# Designing a minibinder for an Actinomycetes carrier domain-containing protein

The target is a carrier domain-containing protein from Actinomycetes.

Target sequence: MSDFTLDELRVFLRACAGVDESVDLDGDIALTPFHSLGYDSLALIEIVSRIQSRYQVELPDDLAQAETPHEMVSSVNSLLRSRAA

Starting binder sequence: MSPRERRERRRRRFRRAIRILLAKSRRKGRSLADLTAYIKKNLAPALAVGGIHTDEELRAFVAEIAQ

In silico complex, binder last:
Amino acid sequence: MSDFTLDELRVFLRACAGVDESVDLDGDIALTPFHSLGYDSLALIEIVSRIQSRYQVELPDDLAQAETPHEMVSSVNSLLRSRAA
Amino acid sequence: MSPRERRERRRRRFRRAIRILLAKSRRKGRSLADLTAYIKKNLAPALAVGGIHTDEELRAFVAEIAQ
Repeated sequence: MSDFTLDELRVFLRACAGVDESVDLDGDIALTPFHSLGYDSLALIEIVSRIQSRYQVELPDDLAQAETPHEMVSSVNSLLRSRAA
Repeated sequence: MSPRERRERRRRRFRRAIRILLAKSRRKGRSLADLTAYIKKNLAPALAVGGIHTDEELRAFVAEIAQ
């Protein structure tokens, strides 16, 4: 069973528009709101779409409403684990 | 990057996001009305940047992309 991790989310965050080069995505970002990291709702929709394609899974629209990286990681893992039955 | 260029980039991202949501709604069999409500609730700041100020404008925009 594979888990979705914060490090994997960092890859998607770096790949999507909205990244400020001065923001340290390798740092302690788990509880920092996406808004504070420079990502708006549009960026989060794109990020969720990329995760969905990578894992070949259908993710709910409200996943893009996650406030923090921790929230998003937790929600994705919950969905992936429920599908691994 | 100029203010104009930033607005144009945000508009392009807005269109891309709507296409993503539309494709997902079609796979799930969700109505365009439900999609429109989701956009109004969750993407309100982007609507203003994109020049969409009324419900009718939003429905027309979604319908245009859906064709």

Every structure and every effect on binding described here is a computer prediction, not a measurement.

## Polar contacts and helix 2

Trial 1 makes the change Lys24Arg in helix 1 of the starting binder, which serves as the first template, or best design so far. Predicted binding is about the same, and the template is kept. Like lysine, arginine forms a salt bridge with target Asp61 and hydrogen bonds to target Gln52 and the Leu59 backbone. Its added bridge to target Glu58 brings no evident benefit.

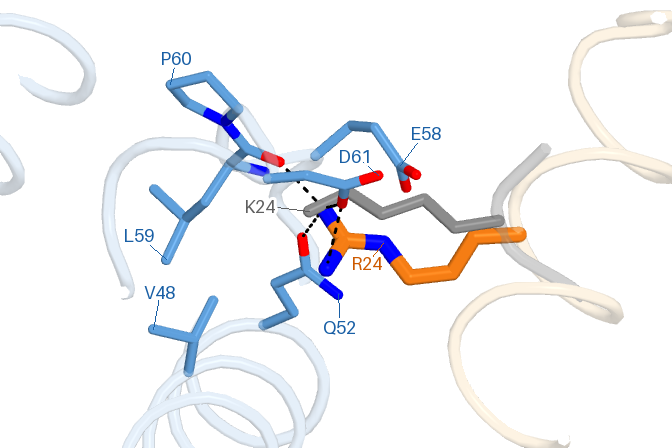
Lys24Arg, with the old side chain in gray, the new one in orange and target residues, including Gln52, Glu58, Leu59 and Asp61, in blue. Only one of the repeated predictions is pictured each time, with dashes for its possible hydrogen bonds; the text counts only contacts that most of the models share.

Trial 2 combines Phe14Ile in helix 1 with Tyr38Asn and Asn42Gly in helix 2. The set is predicted to be tolerated, without gain, and is not kept. Isoleucine takes over the contact with target Leu42, while the helix 2 changes give up hydrogen bonds to the target's Asp61 backbone and Gln65. These bonds seem dispensable here, unless another change offsets their loss.

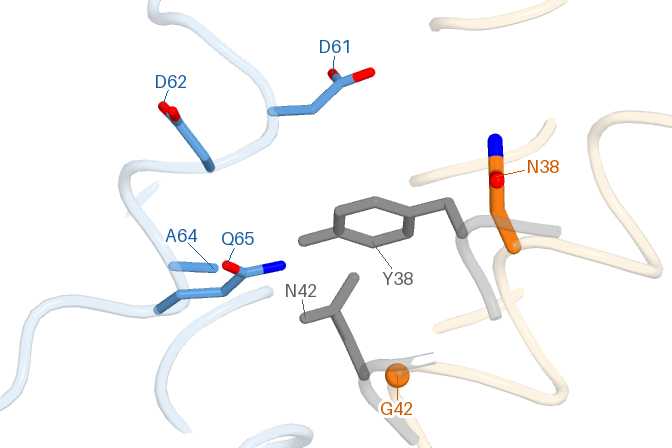
Tyr38Asn and Asn42Gly beside target Asp61, Asp62, Ala64 and Gln65.

In trial 3, Lys28Gln in helix 1 joins Leu43Val and Pro45Ala in helix 2. Expected affinity is essentially unchanged, so the template stands. Gln28 only grazes target Glu58, and the shorter Val43 retreats from target Leu42 and Ile45, apparently at little net cost. Binder position 45 makes no lasting contact as either residue.

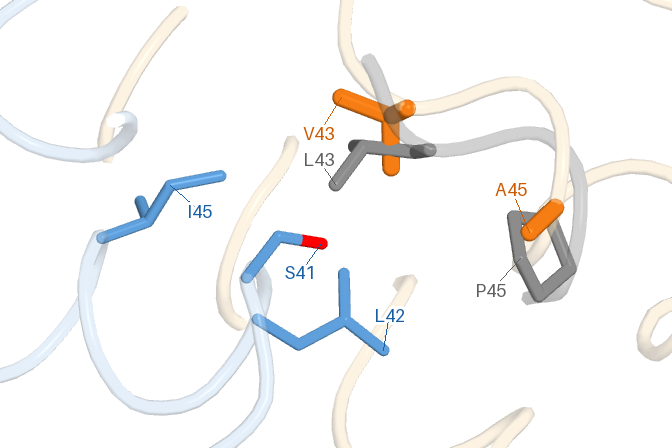
Leu43Val and Pro45Ala with target Ser41, Leu42 and Ile45.

## Around target Leu59 and Asp61

Trial 4 pairs Lys24Ser with Tyr38Trp. The variant is a better predicted binder and becomes the template. Ser24 trades the lysine's long-reaching contacts for a hydrogen bond to target Asp61, and binder Lys28 takes over the bond to the target's Leu59 backbone. Trp38 lies against target Asp61, as tyrosine does, but hydrogen bonds to Asp62 instead of the Asp61 backbone. The small serine may make room for its neighbors, although neither change is tested alone.

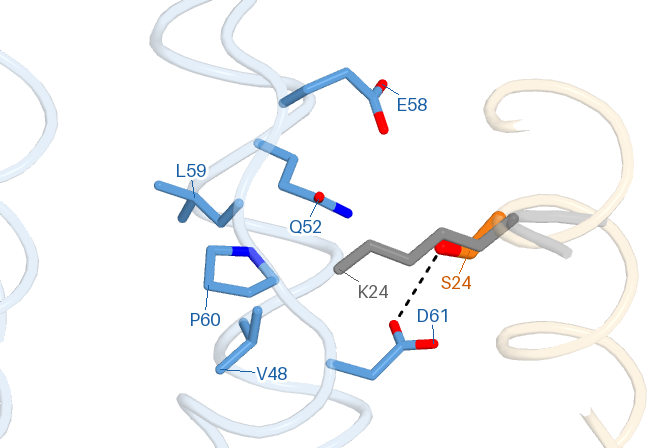
Lys24Ser among target Gln52, Glu58, Leu59 and Asp61.

Lys28Gln, made alone in trial 5, is predicted to be neutral and is not adopted. The lysine's salt bridge to target Asp61 and hydrogen bond to the Leu59 backbone give way to a faint contact with Glu58. Exposed polar groups can interact with water instead, which may explain why this template tolerates the loss.

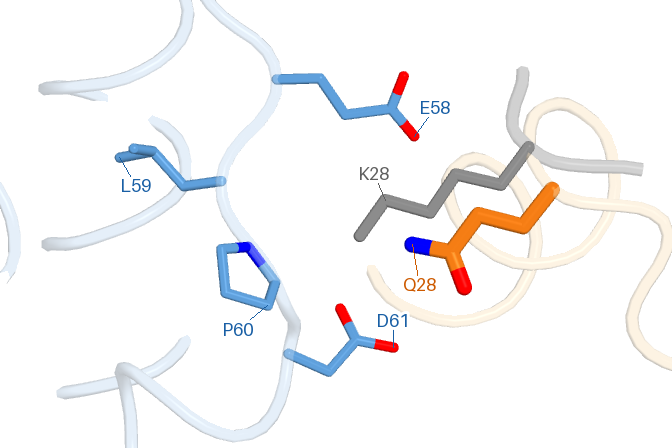
Lys28Gln next to target Glu58, Leu59, Pro60 and Asp61.

## Helix 1 against the target helix

Trial 6 introduces Ala17Leu in the middle of helix 1, a change predicted to be severely damaging. The template keeps its alanine, whose methyl group rests against target Ile45. With leucine, the binder cannot be placed reliably on the target, suggesting that the helices approach too closely here for a larger side chain.

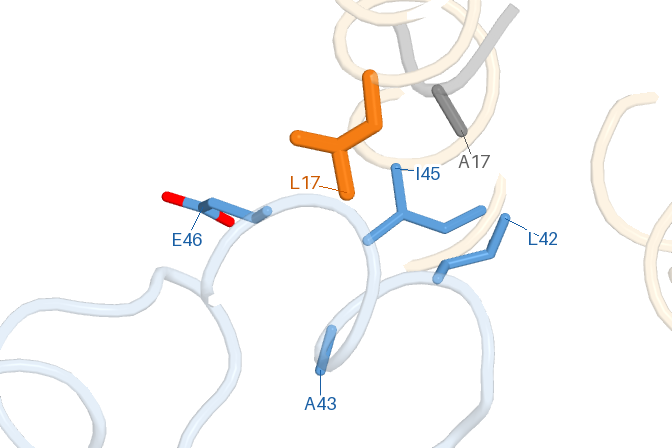
Ala17Leu opposite target Leu42, Ala43, Ile45 and Glu46.

With Ile20Met and Arg27Gln, both in helix 1, the trial 7 variant is expected to be a far weaker binder and is set aside. In the template, Ile20 nestles among target Ile45, Glu46 and Ser49, and Arg27 forms a salt bridge with target Glu58. The variant yields no trustworthy complex. Flexible methionine may fit less snugly than branched isoleucine, and glutamine removes a complementary charge, but the effects cannot be separated.

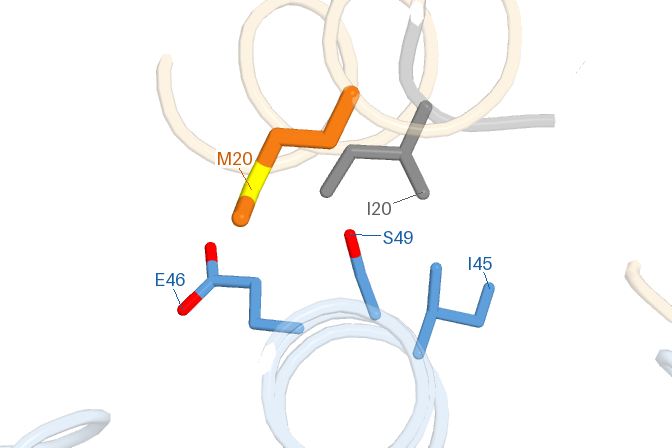
Ile20Met with target Ile45, Glu46 and Ser49.

Trial 8 applies Phe14Ser, Arg16Val and Lys28Gln along helix 1. Predicted binding holds level, and the template stays. Ser14 scarcely reaches target Leu42, Val16 touches target Glu46 without a salt bridge, and Gln28 again loses the lysine's polar bonds. Binder Arg13 switches its bridge from target Asp40 to Glu46, perhaps covering for the missing Arg16.

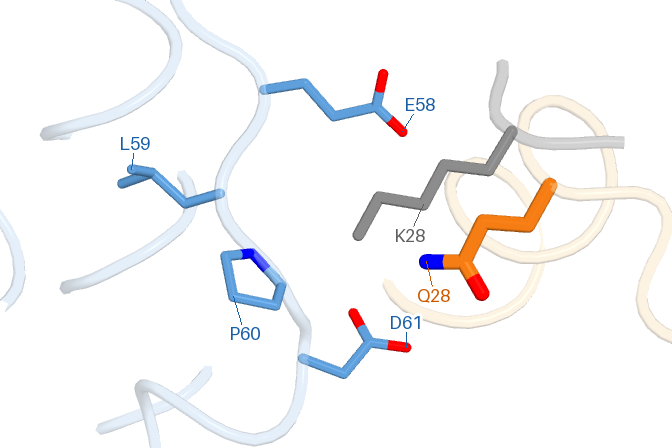
Lys28Gln beside the target loop from Glu58 to Pro60, and Asp61.

## Around target Leu42 and Ile45

The single change of trial 9, Phe14Leu, is predicted to boost binding and enters the template. Leucine keeps the contact with target Leu42, while binder Leu43 regains that same partner and binder Trp38 reaches target Ile45. Leucine's shape may let both helices settle closer. Isoleucine and serine appear here only alongside other changes, so they cannot be compared directly with it.

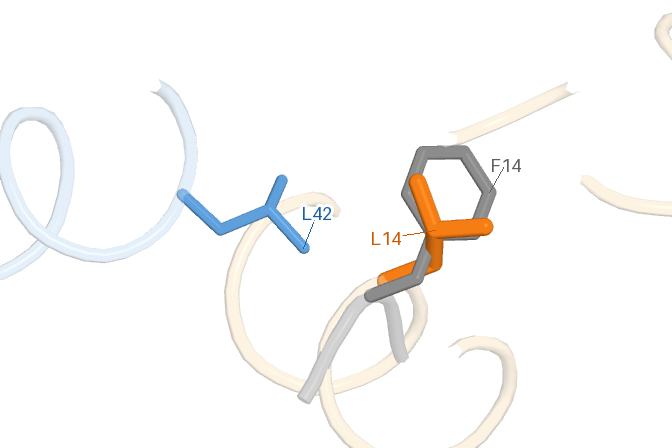
Phe14Leu beside target Leu42.

Trial 10 couples Arg13Glu and Ala17Ile in helix 1. The pair is expected to reduce affinity sharply and is rejected. Reversing the charge at position 13 removes the salt bridge to target Asp40 and puts an acid near an acidic surface. Ile17 touches target Leu42 and Ile45, but binder Ile20 loses target Ile45 and Glu46, as though the added bulk wedges the helices apart. Either change could be responsible.

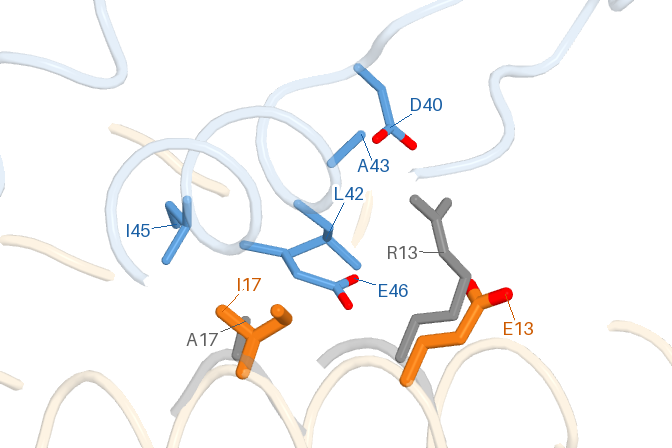
Ala17Ile and Arg13Glu with target Asp40, Leu42, Ile45 and Glu46.

In trial 11, Ala17Val and Leu21Phe in helix 1, together with Leu43Met, give a much poorer predicted binder, and none is kept. All three template residues touch target Ile45, and enlarging them leaves no dependable binding arrangement. Crowding is a plausible cause, consistent with the other replacements of Ala17, although valine is not tested alone.

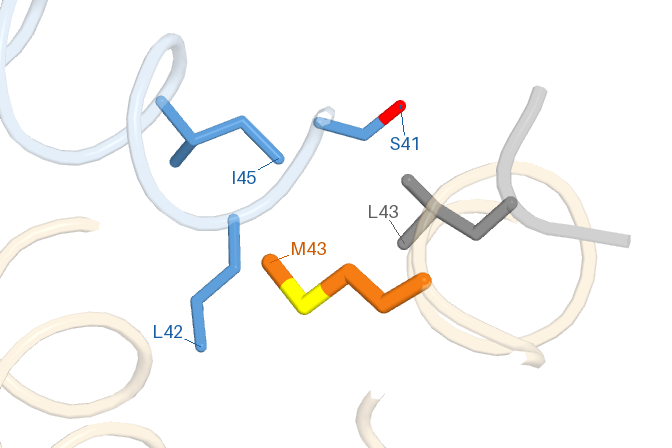
Leu43Met near target Ser41, Leu42 and Ile45.

## The target surface from Asp61 to Gln65

Trial 12 brings together Arg16Trp, Trp38Phe and, in helix 2, Ala46Gly. This set is predicted to diminish binding greatly and is dropped. The complex is too uncertain to read, so only the template's contacts offer clues. The changes remove the charge that pairs with target Glu46, the ring NH that can bond to target Asp62, and the methyl group that meets target Leu42. Glycine may also loosen the helix.

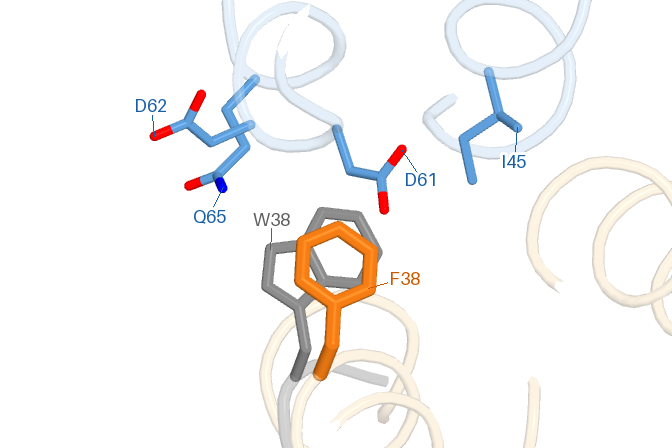
Trp38Phe with target Ile45, Asp61, Asp62 and Gln65.

Trial 13 makes Arg30Ser, in the loop between the binder's helices, along with Trp38Asn. A weaker binder is expected, so the template is retained. Neither new residue holds on to the target: the arginine's bridge to target Asp61 disappears, as do the tryptophan's contacts with target Ile45, Asp61 and Asp62. Since Asn38 is tolerated in trial 2, the cost may come from Arg30Ser or from the different template.

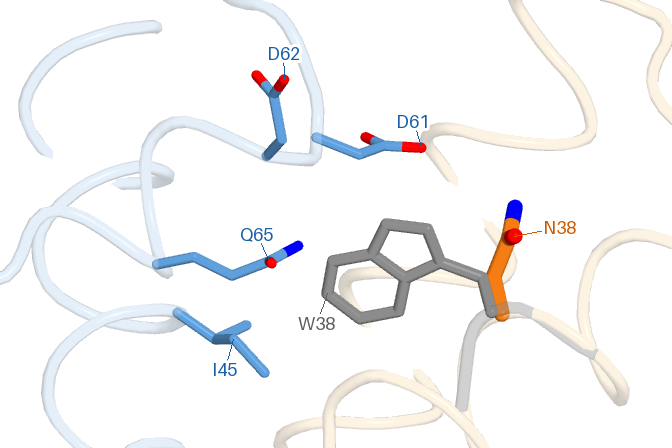
Trp38Asn with target Ile45, Asp61, Asp62 and Gln65.

Ser25Phe in helix 1, the only change in trial 14, is predicted to make little difference and is not retained. Serine has no steady partner, whereas the ring lies against target Asp61. However, binder Leu21 and Arg30 both lose contact with that aspartate, so gains and losses may cancel.

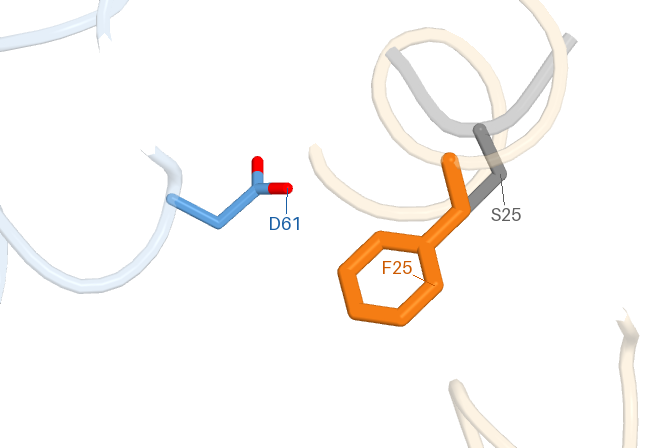
Ser25Phe beside target Asp61.

Trial 15 repeats Ser25Phe, adding Arg10Met in helix 1 and Trp38Tyr. The combination is expected to enhance affinity, and all three changes pass into the template. Phe25 again meets target Asp61, but now binder Arg30 keeps its salt bridge. Tyr38 rests against target Asp61 and hydrogen bonds to its backbone and to Gln65. Met10 exchanges a bridge to target Asp40 for a glancing contact with Leu42. Phe25 may fit better beside tyrosine than beside the larger tryptophan, though methionine could also contribute.

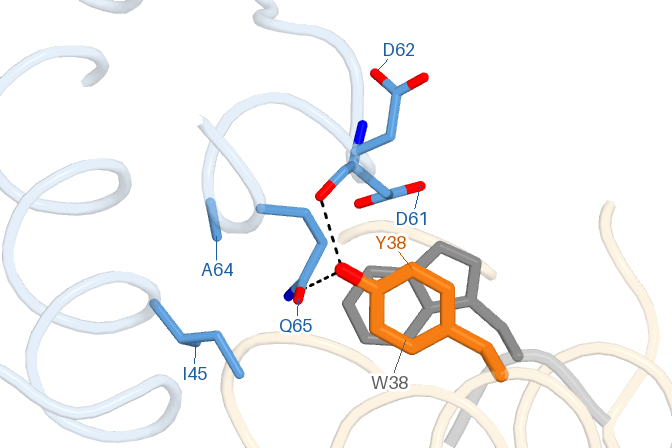
Trp38Tyr among target Ile45, Asp61, Asp62 and Gln65.

## Both ends of the interface

Trial 16 makes Lys28Gln in this new template. Here the change is predicted to diminish binding, and lysine stays. Glutamine forfeits salt bridges to target Glu58 and Asp61 and the bond to the Leu59 backbone, while binder Tyr38 loses its bond to target Gln65. The lysine has no bridge to Glu58 in the template of trial 5, so its fuller engagement here may explain why the same change now carries a cost.

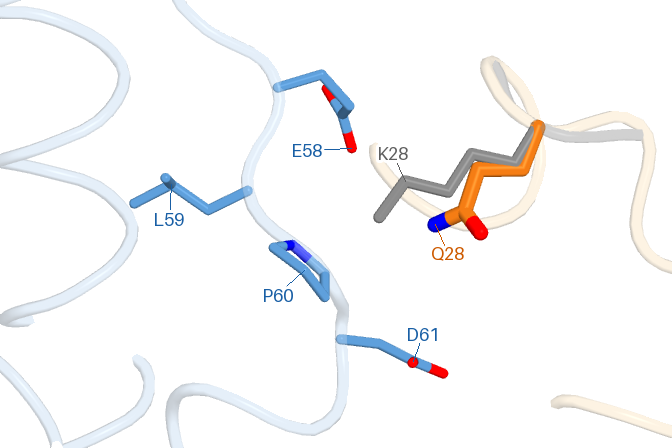
Lys28Gln with target Glu58, Leu59, Pro60 and Asp61.

Arg16Lys, Ser24Tyr and Leu43Thr make up trial 17. They are predicted to be highly damaging together and are discarded. Lys16 preserves the bridge to target Glu46 but sits near the like charge of target Arg50. Tyr24 bonds to the target's Leu59 backbone, seemingly displacing binder Lys28, and both Lys28 and Phe25 lose target Asp61. The smaller, more polar Thr43 keeps target Leu42 but loses Ser41 and Ile45. Any of these effects may contribute.

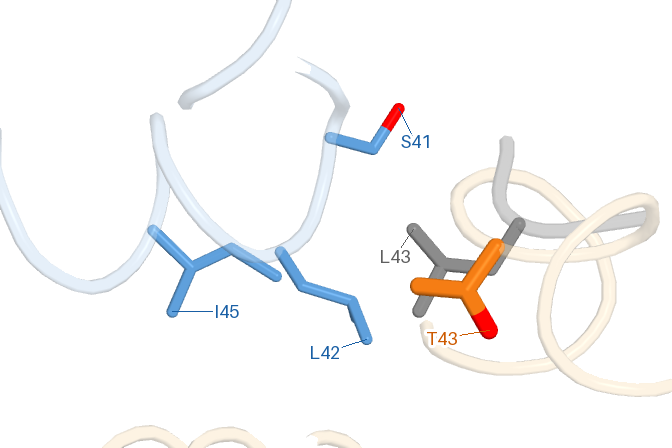
Leu43Thr near target Ser41, Leu42 and Ile45.

Trial 18 carries Arg13Lys, Phe25Ile and Tyr38Ala, giving a far poorer predicted binder that does not replace the template. Lysine reproduces the arginine's contacts with target Asp40 and Leu42. By contrast, Ile25 has no steady partner, Ala38 hardly reaches target Asp61, and binder Ala46 parts from target Leu42. The contacts point toward the loss of the aromatic rings, without isolating it.

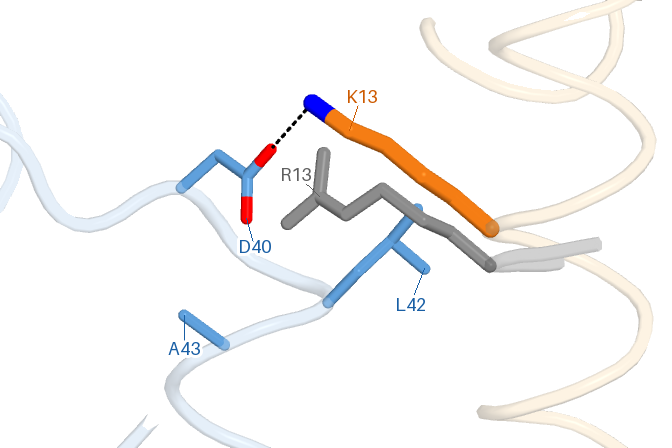
Arg13Lys with target Asp40, Leu42 and Ala43.

In trial 19, Met10Tyr and Tyr38Leu are together expected to reduce affinity, and neither is adopted. Tyr10 gains a firmer contact with target Leu42, but Leu38 cannot make the tyrosine's hydrogen bonds and only brushes target Asp61. Binder Lys28 also loses its bridge to target Glu58. These losses appear to outweigh the new contact.

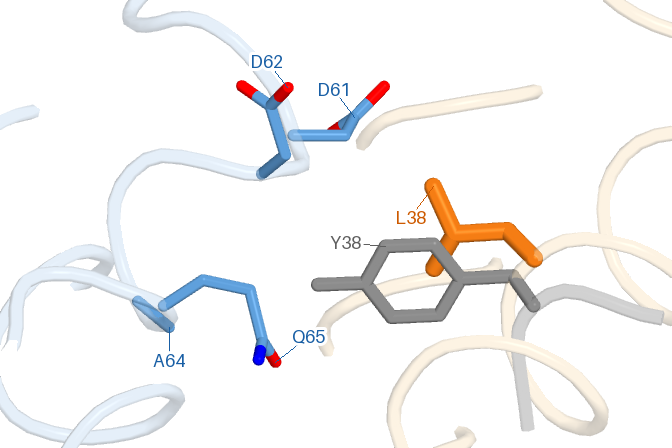
Tyr38Leu beside target Asp61, Asp62, Ala64 and Gln65.

## The whole interface

The best design overall is the template from trial 15, which is expected to be a far stronger binder than the start and has a confidently predicted interface. It carries Arg10Met, Phe14Leu, Lys24Ser and Ser25Phe, with position 38 back at tyrosine.

Final binder sequence: MSPRERRERMRRRLRRAIRILLASFRRKGRSLADLTAYIKKNLAPALAVGGIHTDEELRAFVAEIAQ

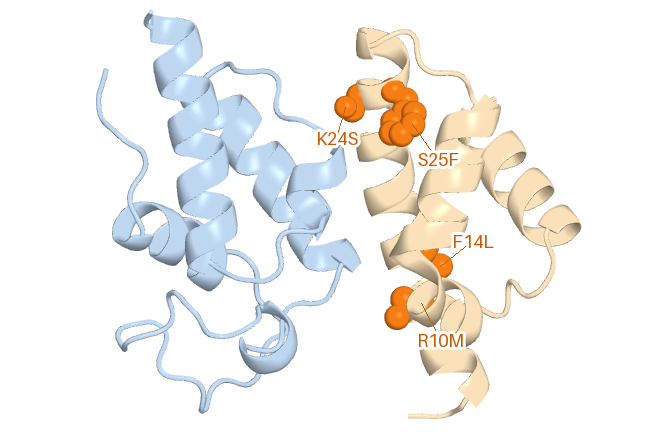
The final complex, with the target in pale blue, the binder in pale orange and side chains that differ from the start as orange spheres.

The predictions favor a close-fitting nonpolar surface over target Leu42 and Ile45, supplied by binder Leu14, Ala17, Ile20, Leu21, Leu43 and Ala46. Fit seems to matter more than size: single changes favor leucine over phenylalanine at position 14 and, strongly, alanine over leucine at position 17.

Around this core, the favored design sets positive side chains against the target's acids. Binder Arg13 pairs with target Asp40 and binder Arg16 with target Glu46, while binder Arg27, Lys28 and Arg30 cover target Glu58 and Asp61. The value of an individual bridge depends on its surroundings. Near target Asp61, the predictions favor a binder combining a small hydrogen-bonding residue at position 24, an aromatic ring at 25 and a hydrogen-bonding aromatic at 38.

The predictions argue most clearly against bulk at binder position 17. On the less direct evidence of combined changes, they also disfavor an acid at position 13, a large ring at 24, and stripping the rings from positions 25 and 38 once both lie against target Asp61.